# A helical minibinder on the loops of a pentapeptide repeat protein

The starting design is an 82-residue helical minibinder that rests mainly by its third and fourth helices against the loops of its target, a pentapeptide repeat-containing protein from Caulobacteraceae.

Target sequence: MSGNAAPSAARRRIDQQELDAICARHDRLWQAKPGGARAVFAWLDLSGLSLVGRNLADADFAAANLIGADLSGAKLDNATFFGADMQDVLLVEAKQRNDT

Starting binder: SLLERVVRALERRVPGDRYTKDEIKVALSEKASDEEVAEEFIRDFDRFFERHGIDSISREQFIDLLAGALRNDPEARRRFLQ

Folding the sequences together gives this model.
Amino acid sequence: MSGNAAPSAARRRIDQQELDAICARHDRLWQAKPGGARAVFAWLDLSGLSLVGRNLADADFAAANLIGADLSGAKLDNATFFGADMQDVLLVEAKQRNDT
Amino acid sequence: SLLERVVRALERRVPGDRYTKDEIKVALSEKASDEEVAEEFIRDFDRFFERHGIDSISREQFIDLLAGALRNDPEARRRFLQ
């Protein structure tokens, strides 16, 4: 860990427009429409952005920066947050059902 | 710290800087003092490897995942992720 201890967080910062586009492709996947793709936010910086009310079931937030992001009302069934920074995340009425 | 102990164990055992889930499992089982904590992280890594369809990650990726997981309050994380 010496010498390269600051992990990179080479987390790429995206803006709300790109975030919305990723979510739209995810929505198409759930609708069985062409051009759909599961939302993968792994190692992205989404801090402060809005995901309010989105269907994010099966989305991947591994090691994402979610500091201050708003996931209120989102459907998060089987979404993964392993290693994510979740300080100050807003989760009012977010729904998640995993291996209960 | 657990992170430092696990990374050091992997550096000793693995000649490159990519780690498989089995190597991670062994290092966590060996270096974590609380078996239930180790098993929880092992399950998290197993789900991650399966979900991404991969069998190894880089050292930087491993550090990011484990460091992030250690920053999260285990009880709050369990409550949120149930």

Binder residues Asp44, Phe45, Phe48, Leu65 and Ala69 gather around the target's Phe82, while Phe48, Gln61, Asp64 and Leu65 meet the target's Trp43. Polar contacts flank these rings. The binder's His52 hydrogen-bonds to target Asp60, its Arg51 reaches the backbone of target Asp58 and Asn78, and its Arg71 forms a salt bridge with target Asp85. From the fifth helix, binder Phe80 leans on target Phe81, Met86 and Leu91.

Every structure here is predicted, and each verdict on binding is computed from the modelled interface rather than measured. Mutations are always in the binder, and each variant is built on and compared with the current lead, the best design up to that point.

## Around the target's Trp43 and Phe82

Val7Tyr together with Asp44Phe gives a predicted loss. Val7, in the first helix, has no regular contact with the target, whereas Asp44 lies against the target's Phe82. A phenylalanine beside that ring might seem a natural partner, but the variant cannot be placed on the target with confidence. Either larger side chain could be responsible, and the starting design remains the lead.

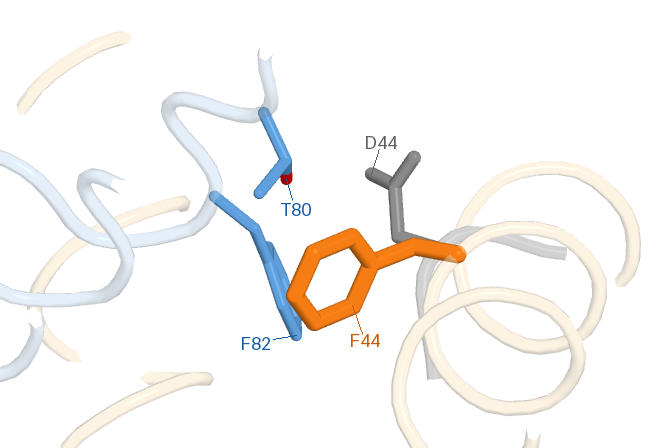
Asp44Phe is laid onto the earlier design's pose near target Thr80 and Phe82, with the old side chain in gray, the new one in orange and target residues in blue. The close-ups each come from a single predicted structure, whose polar contacts are dashed; the text counts only contacts that most of the models share.

Leu65Tyr also comes out as a predicted loss. The leucine, in the fourth helix, touches both Trp43 and Phe82 of the target, and with tyrosine there the model finds no dependable binding arrangement. A long, rigid ring with a polar tip probably fits poorly in a space that suits a compact aliphatic group.

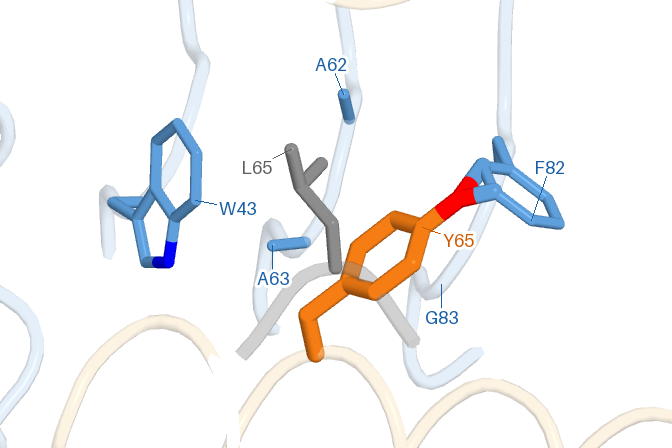
Leu65Tyr is shown with target Trp43, Ala62, Ala63, Phe82 and Gly83.

Phe48Tyr brings a large predicted gain. The original phenylalanine, in the third helix, lies against target Trp43, Ala62 and Phe82. Tyrosine keeps the packing with Ala62 and Phe82 and now hydrogen-bonds to Trp43. The likely advantage is that the ring still fills its hydrophobic site while the added hydroxyl finds a partner that helps fix its orientation. Binder Arg51 gives up its hydrogen bond to the backbone of target Asn78, apparently an affordable price. This variant becomes the current lead.

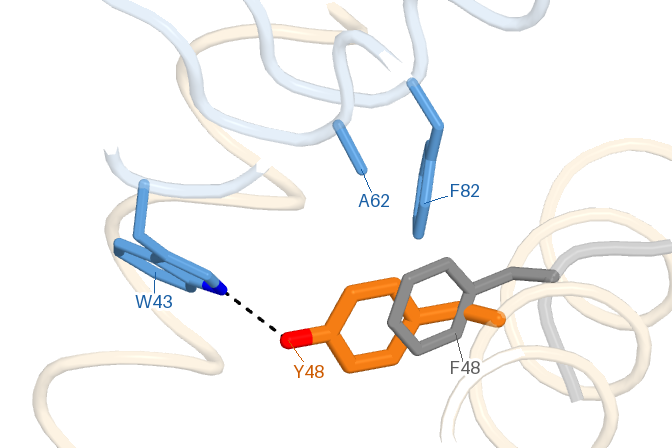
Phe48Tyr is shown with target Trp43, Ala62 and Phe82.

## The third helix and its neighbours

With His52Asn, the result is a predicted loss. Histidine hydrogen-bonds to the target's Asp60, but asparagine only grazes it. An amide can donate hydrogen bonds too, so the trouble is probably its shorter reach or different geometry. The bond from binder Arg51 to the Asn78 backbone returns without making up the difference, and His52 stays.

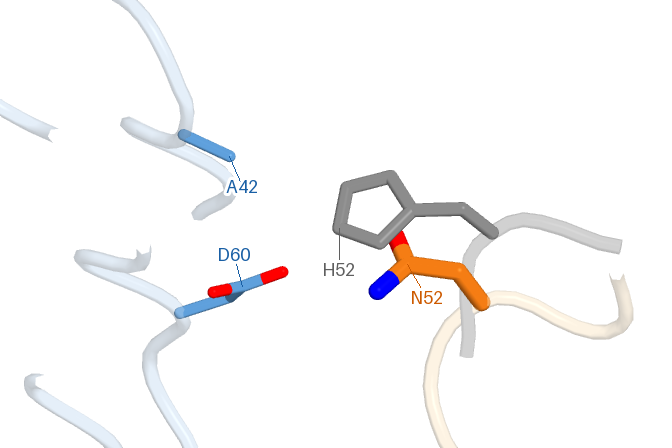
His52Asn is shown with target Ala42 and Asp60.

Combining Glu30Asn with Tyr48Phe produces a large predicted loss. Position 30, in the second helix, has no lasting target contact with either side chain. At position 48, phenylalanine again packs against target Trp43, Ala62 and Phe82, but the hydrogen bond is gone. Because the opposite mutation was already tested alone, the missing hydroxyl is the likely cause, although Glu30Asn may contribute.

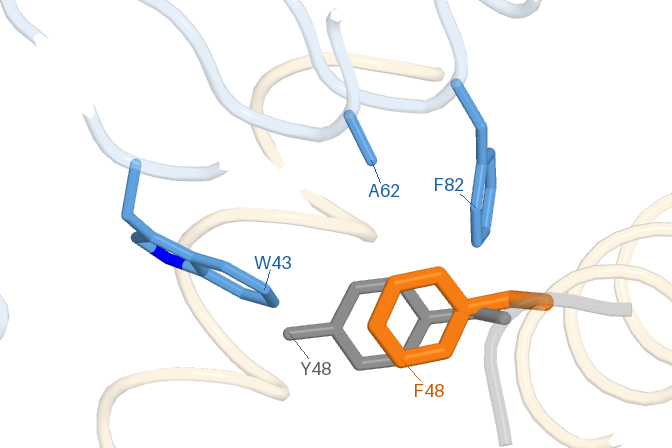
Tyr48Phe is shown with target Trp43, Ala62 and Phe82.

## The fifth helix

Leu81Asn yields a predicted gain. Neither the leucine nor the asparagine, next to the binder's C-terminus, makes a consistent contact with the target, so the contacts do not explain the result. A polar side chain may suit this end of the helix, but that is conjecture. The mutation joins Tyr48 in the current lead.

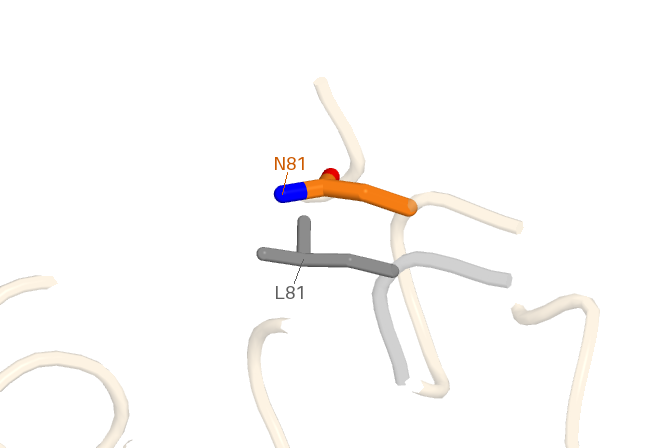
Leu81Asn is shown with no target residue close enough to be drawn.

## The fourth helix along target residues 82 to 87

Gly68Asn leaves predicted binding essentially unchanged. Glycine just brushes the target's Gly83 and Ala84. Asparagine lies against both of them and Asp85, and hydrogen-bonds to the Gly83 backbone, while binder Leu65 picks up target Ala63. There is evidently room for a side chain here, but the extra contacts bring no net benefit, perhaps because burying an amide costs about what its hydrogen bond returns. The lead keeps its glycine.

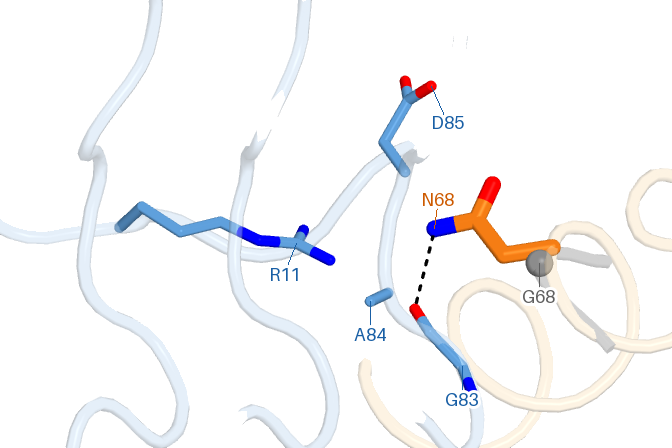
Gly68Asn is shown with target Arg11, Gly83, Ala84 and Asp85.

One residue along, Ala69Val causes a large predicted loss. Alanine and valine both touch the target's Phe82, so the mutation adds bulk without adding a partner. Farther away, binder Glu60 loses contact with Ser8 near the target's N-terminus. I would infer that the fit against Phe82 is already tight and that a larger side chain disturbs how the helix sits.

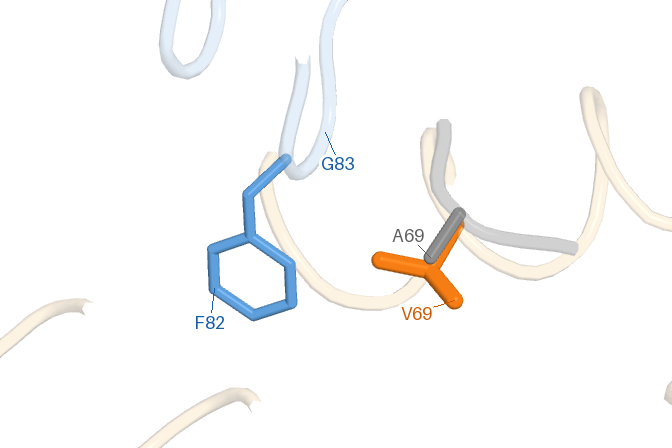
Ala69Val is shown with target Phe82 and Gly83.

Arg71His registers as a predicted loss. The arginine's salt bridge to target Asp85 disappears, and histidine manages only a glancing contact with target Gln87. Being shorter and mostly uncharged, it is a poor substitute opposite a carboxylate. The binder also shifts on the target, and its Glu60 parts from Ser8 and Ala9, which suggests that the salt bridge helps position the whole helix.

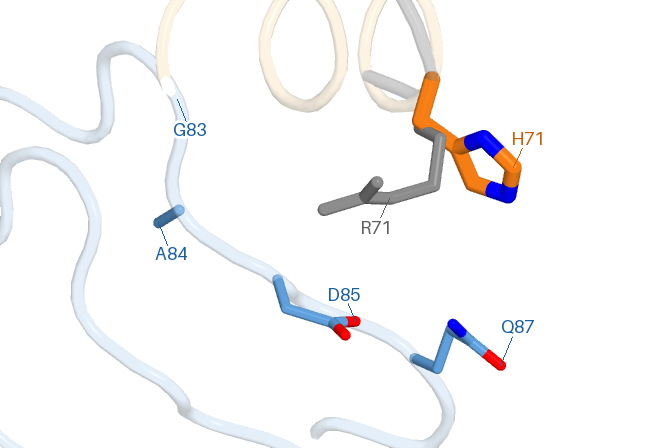
Arg71His is shown with target Gly83, Ala84, Asp85 and Gln87.

## The third and fourth helices over the central rings

The pair Asp64Asn and Ala69Ile leads to a large predicted loss. In the current lead, Asp64 nestles against target Ser8, Arg11 and Trp43, hydrogen-bonds to the Ala9 backbone and forms a salt bridge with Arg11. Asparagine removes the charge that bridge needs, while isoleucine puts a branched group where Ala69 meets the target's Phe82. No reliable complex emerges. The valine result makes position 69 a plausible culprit, so the separate cost of neutralizing Asp64 is unknown.

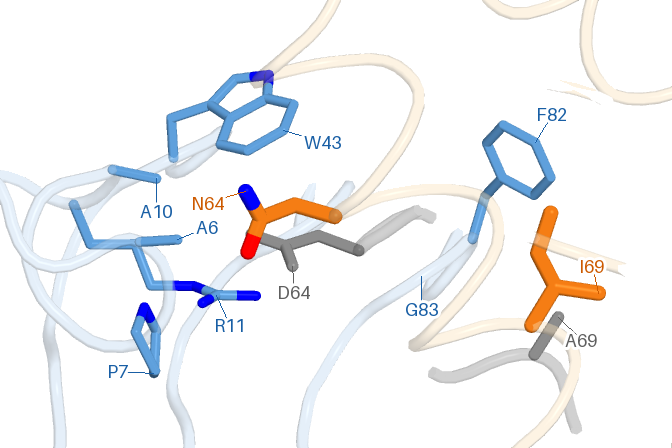
Asp64Asn and Ala69Ile are shown with target Ala6, Pro7, Ala10, Arg11, Trp43, Phe82 and Gly83.

For Tyr48His, the prediction is a large loss. Histidine still touches target Trp43 and Phe82, but it keeps neither the tyrosine's hydrogen bond to Trp43 nor its contact with Ala62. The binder moves, and its Glu60 and Asp64 both leave target Ser8, with Glu60 also leaving Ala9. In the new position, binder Asp64 hydrogen-bonds to Trp43, Arg51 regains the Asn78 backbone and Phe80 touches target Phe81, none of which compensates. A polar ring alone seems insufficient, and the site probably needs tyrosine's length and hydroxyl together.

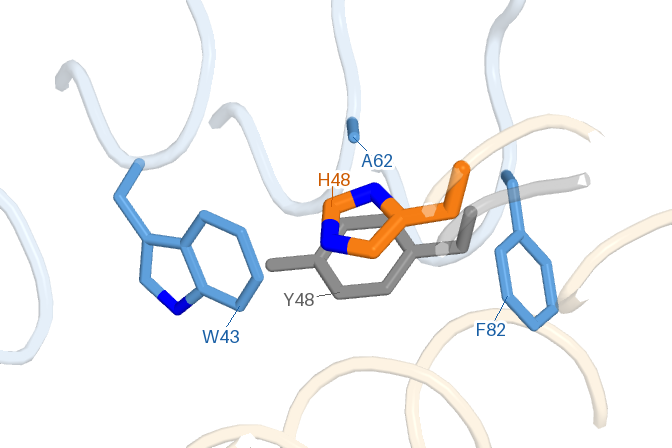
Tyr48His is shown with target Trp43, Ala62 and Phe82.

Phe45Asp likewise incurs a large predicted loss. Phe45 lies against the target's Phe82 from the third helix, and with aspartate the model no longer settles on a trustworthy pose. The mutation removes an aromatic partner and puts a charge beside a hydrophobic ring, where it would be hard to solvate. It may also weaken the packing between the binder's own helices.

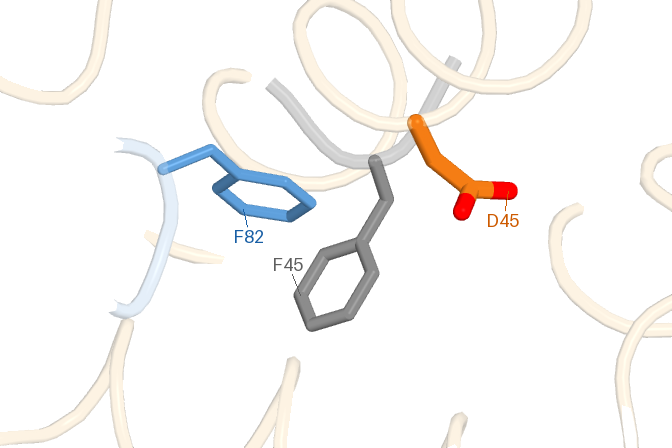
Phe45Asp is shown with target Phe82.

Making Leu65Met and Arg71Glu together results in a predicted loss. Methionine preserves the leucine's contacts with target Trp43 and Phe82 and extends to Ala63. Glutamate, however, has no persistent target contact, and it places a negative charge where arginine paired with the target's Asp85. A new salt bridge between binder Arg51 and target Asp60 does not rescue the variant. The charge reversal is the likelier cause, in keeping with Arg71His, but methionine is not tested alone.

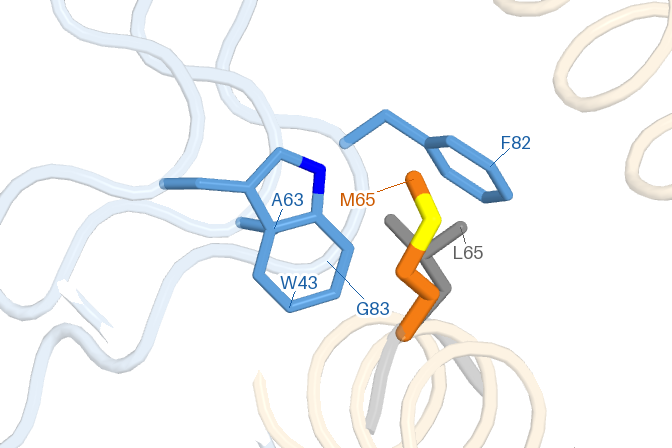
Leu65Met is shown with target Trp43, Ala63, Phe82 and Gly83.

A large predicted loss follows from Asp44Val with Gly68Ala. In the lead, Asp44 rests on the target's Phe82 and Gly68 skims its Gly83 and Ala84, but the variant has no convincing placement. Since position 68 accepts the larger asparagine, simple crowding by alanine is a weak explanation. Suspicion falls more on position 44, where valine is both hydrophobic and a poor helix former, though the two mutations cannot be separated.

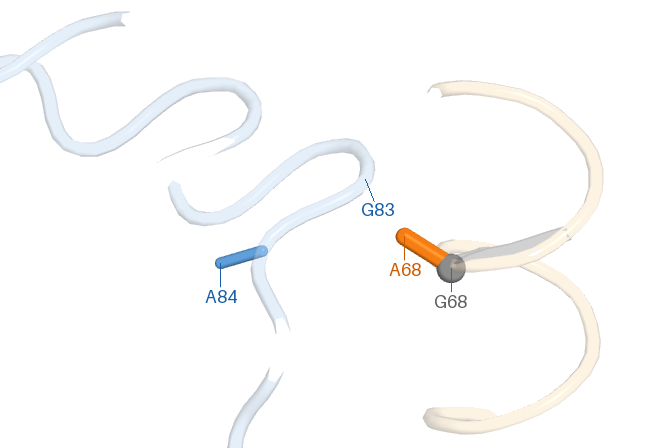
Gly68Ala is laid onto the earlier design's pose beside target Gly83 and Ala84.

Ala69Leu, on its own, gives a large predicted loss. The alanine's close contact with target Phe82 gives way to a complex too uncertain to interpret. Leucine favors helices and lacks the beta branch of valine and isoleucine, so the feature most likely to count against all three is their size.

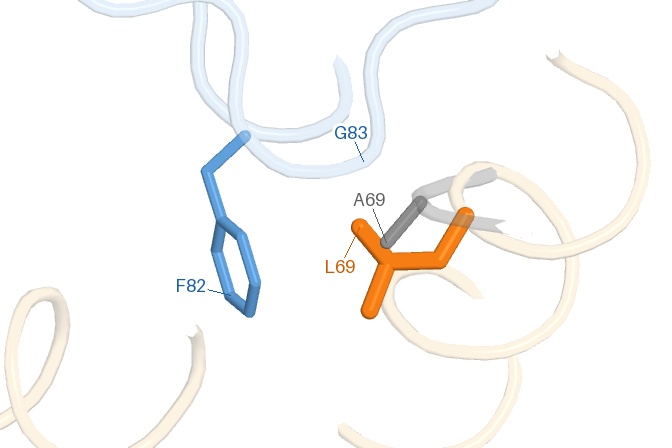
Ala69Leu is shown with target Phe82 and Gly83.

## The edge facing the target's N-terminus

Leu2Gly paired with Glu60Asp delivers a predicted gain. Binder position 2 has no stable target contact before or after. At binder position 60, aspartate touches target Ser8 and Ala9 just as glutamate does. The shorter side chain keeps the charge and may sit there with less freedom to lose, but the contacts show no clear cause, and neither mutation can take the credit alone. Both are carried forward.

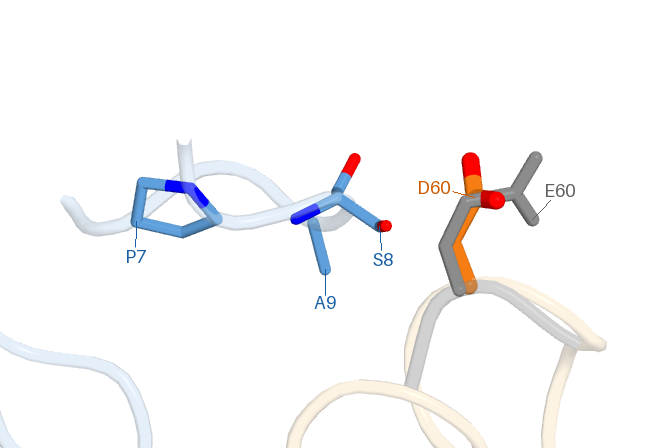
Binder Glu60Asp is shown with target Pro7, Ser8 and Ala9.

## The assembled interface

That variant is the best design overall. It carries Leu2Gly, Phe48Tyr, Glu60Asp and Leu81Asn, has a confidently modelled interface, and represents a large predicted gain over the start.

Final binder: SGLERVVRALERRVPGDRYTKDEIKVALSEKASDEEVAEEFIRDFDRYFERHGIDSISRDQFIDLLAGALRNDPEARRRFNQ

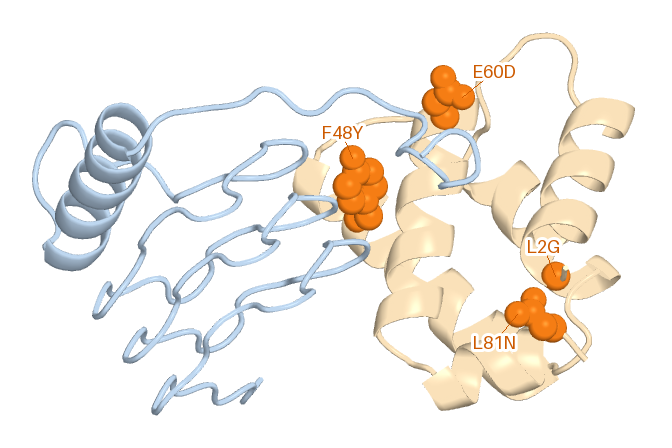
The whole final complex is shown with the target in pale blue, the binder in pale orange and the side chains that differ from the start as orange spheres.

## What this target wants from a binder

The predictions favor a close hydrophobic fit around the target's Trp43 and Phe82. The clearest preference is for tyrosine at binder position 48, where it can lie against Ala62 and Phe82 while hydrogen-bonding to Trp43. Around it, they favor aromatic Phe45, aliphatic Leu65 and a side chain as small as alanine at position 69.

At the rim, the models prefer binder His52 as the partner for target Asp60 and a long, positive Arg71 opposite target Asp85. Binder Asp64 pairs with target Arg11 and Asp44 borders target Phe82. Both are sensible to keep, although neither is mutated alone. Asn81 is favored for reasons the contacts do not reveal, and Gly2 and the binder's Asp60 are supported only as a pair.

The changes to avoid, on these predictions, are extra bulk at position 69, tyrosine at 65, aspartate at 45, phenylalanine or histidine at 48, and giving up the polar pairings at 52 and 71. Added contacts are not enough in themselves, as Gly68Asn shows. The largest predicted gain comes from keeping a ring that already fits and giving it a well-placed hydrogen bond.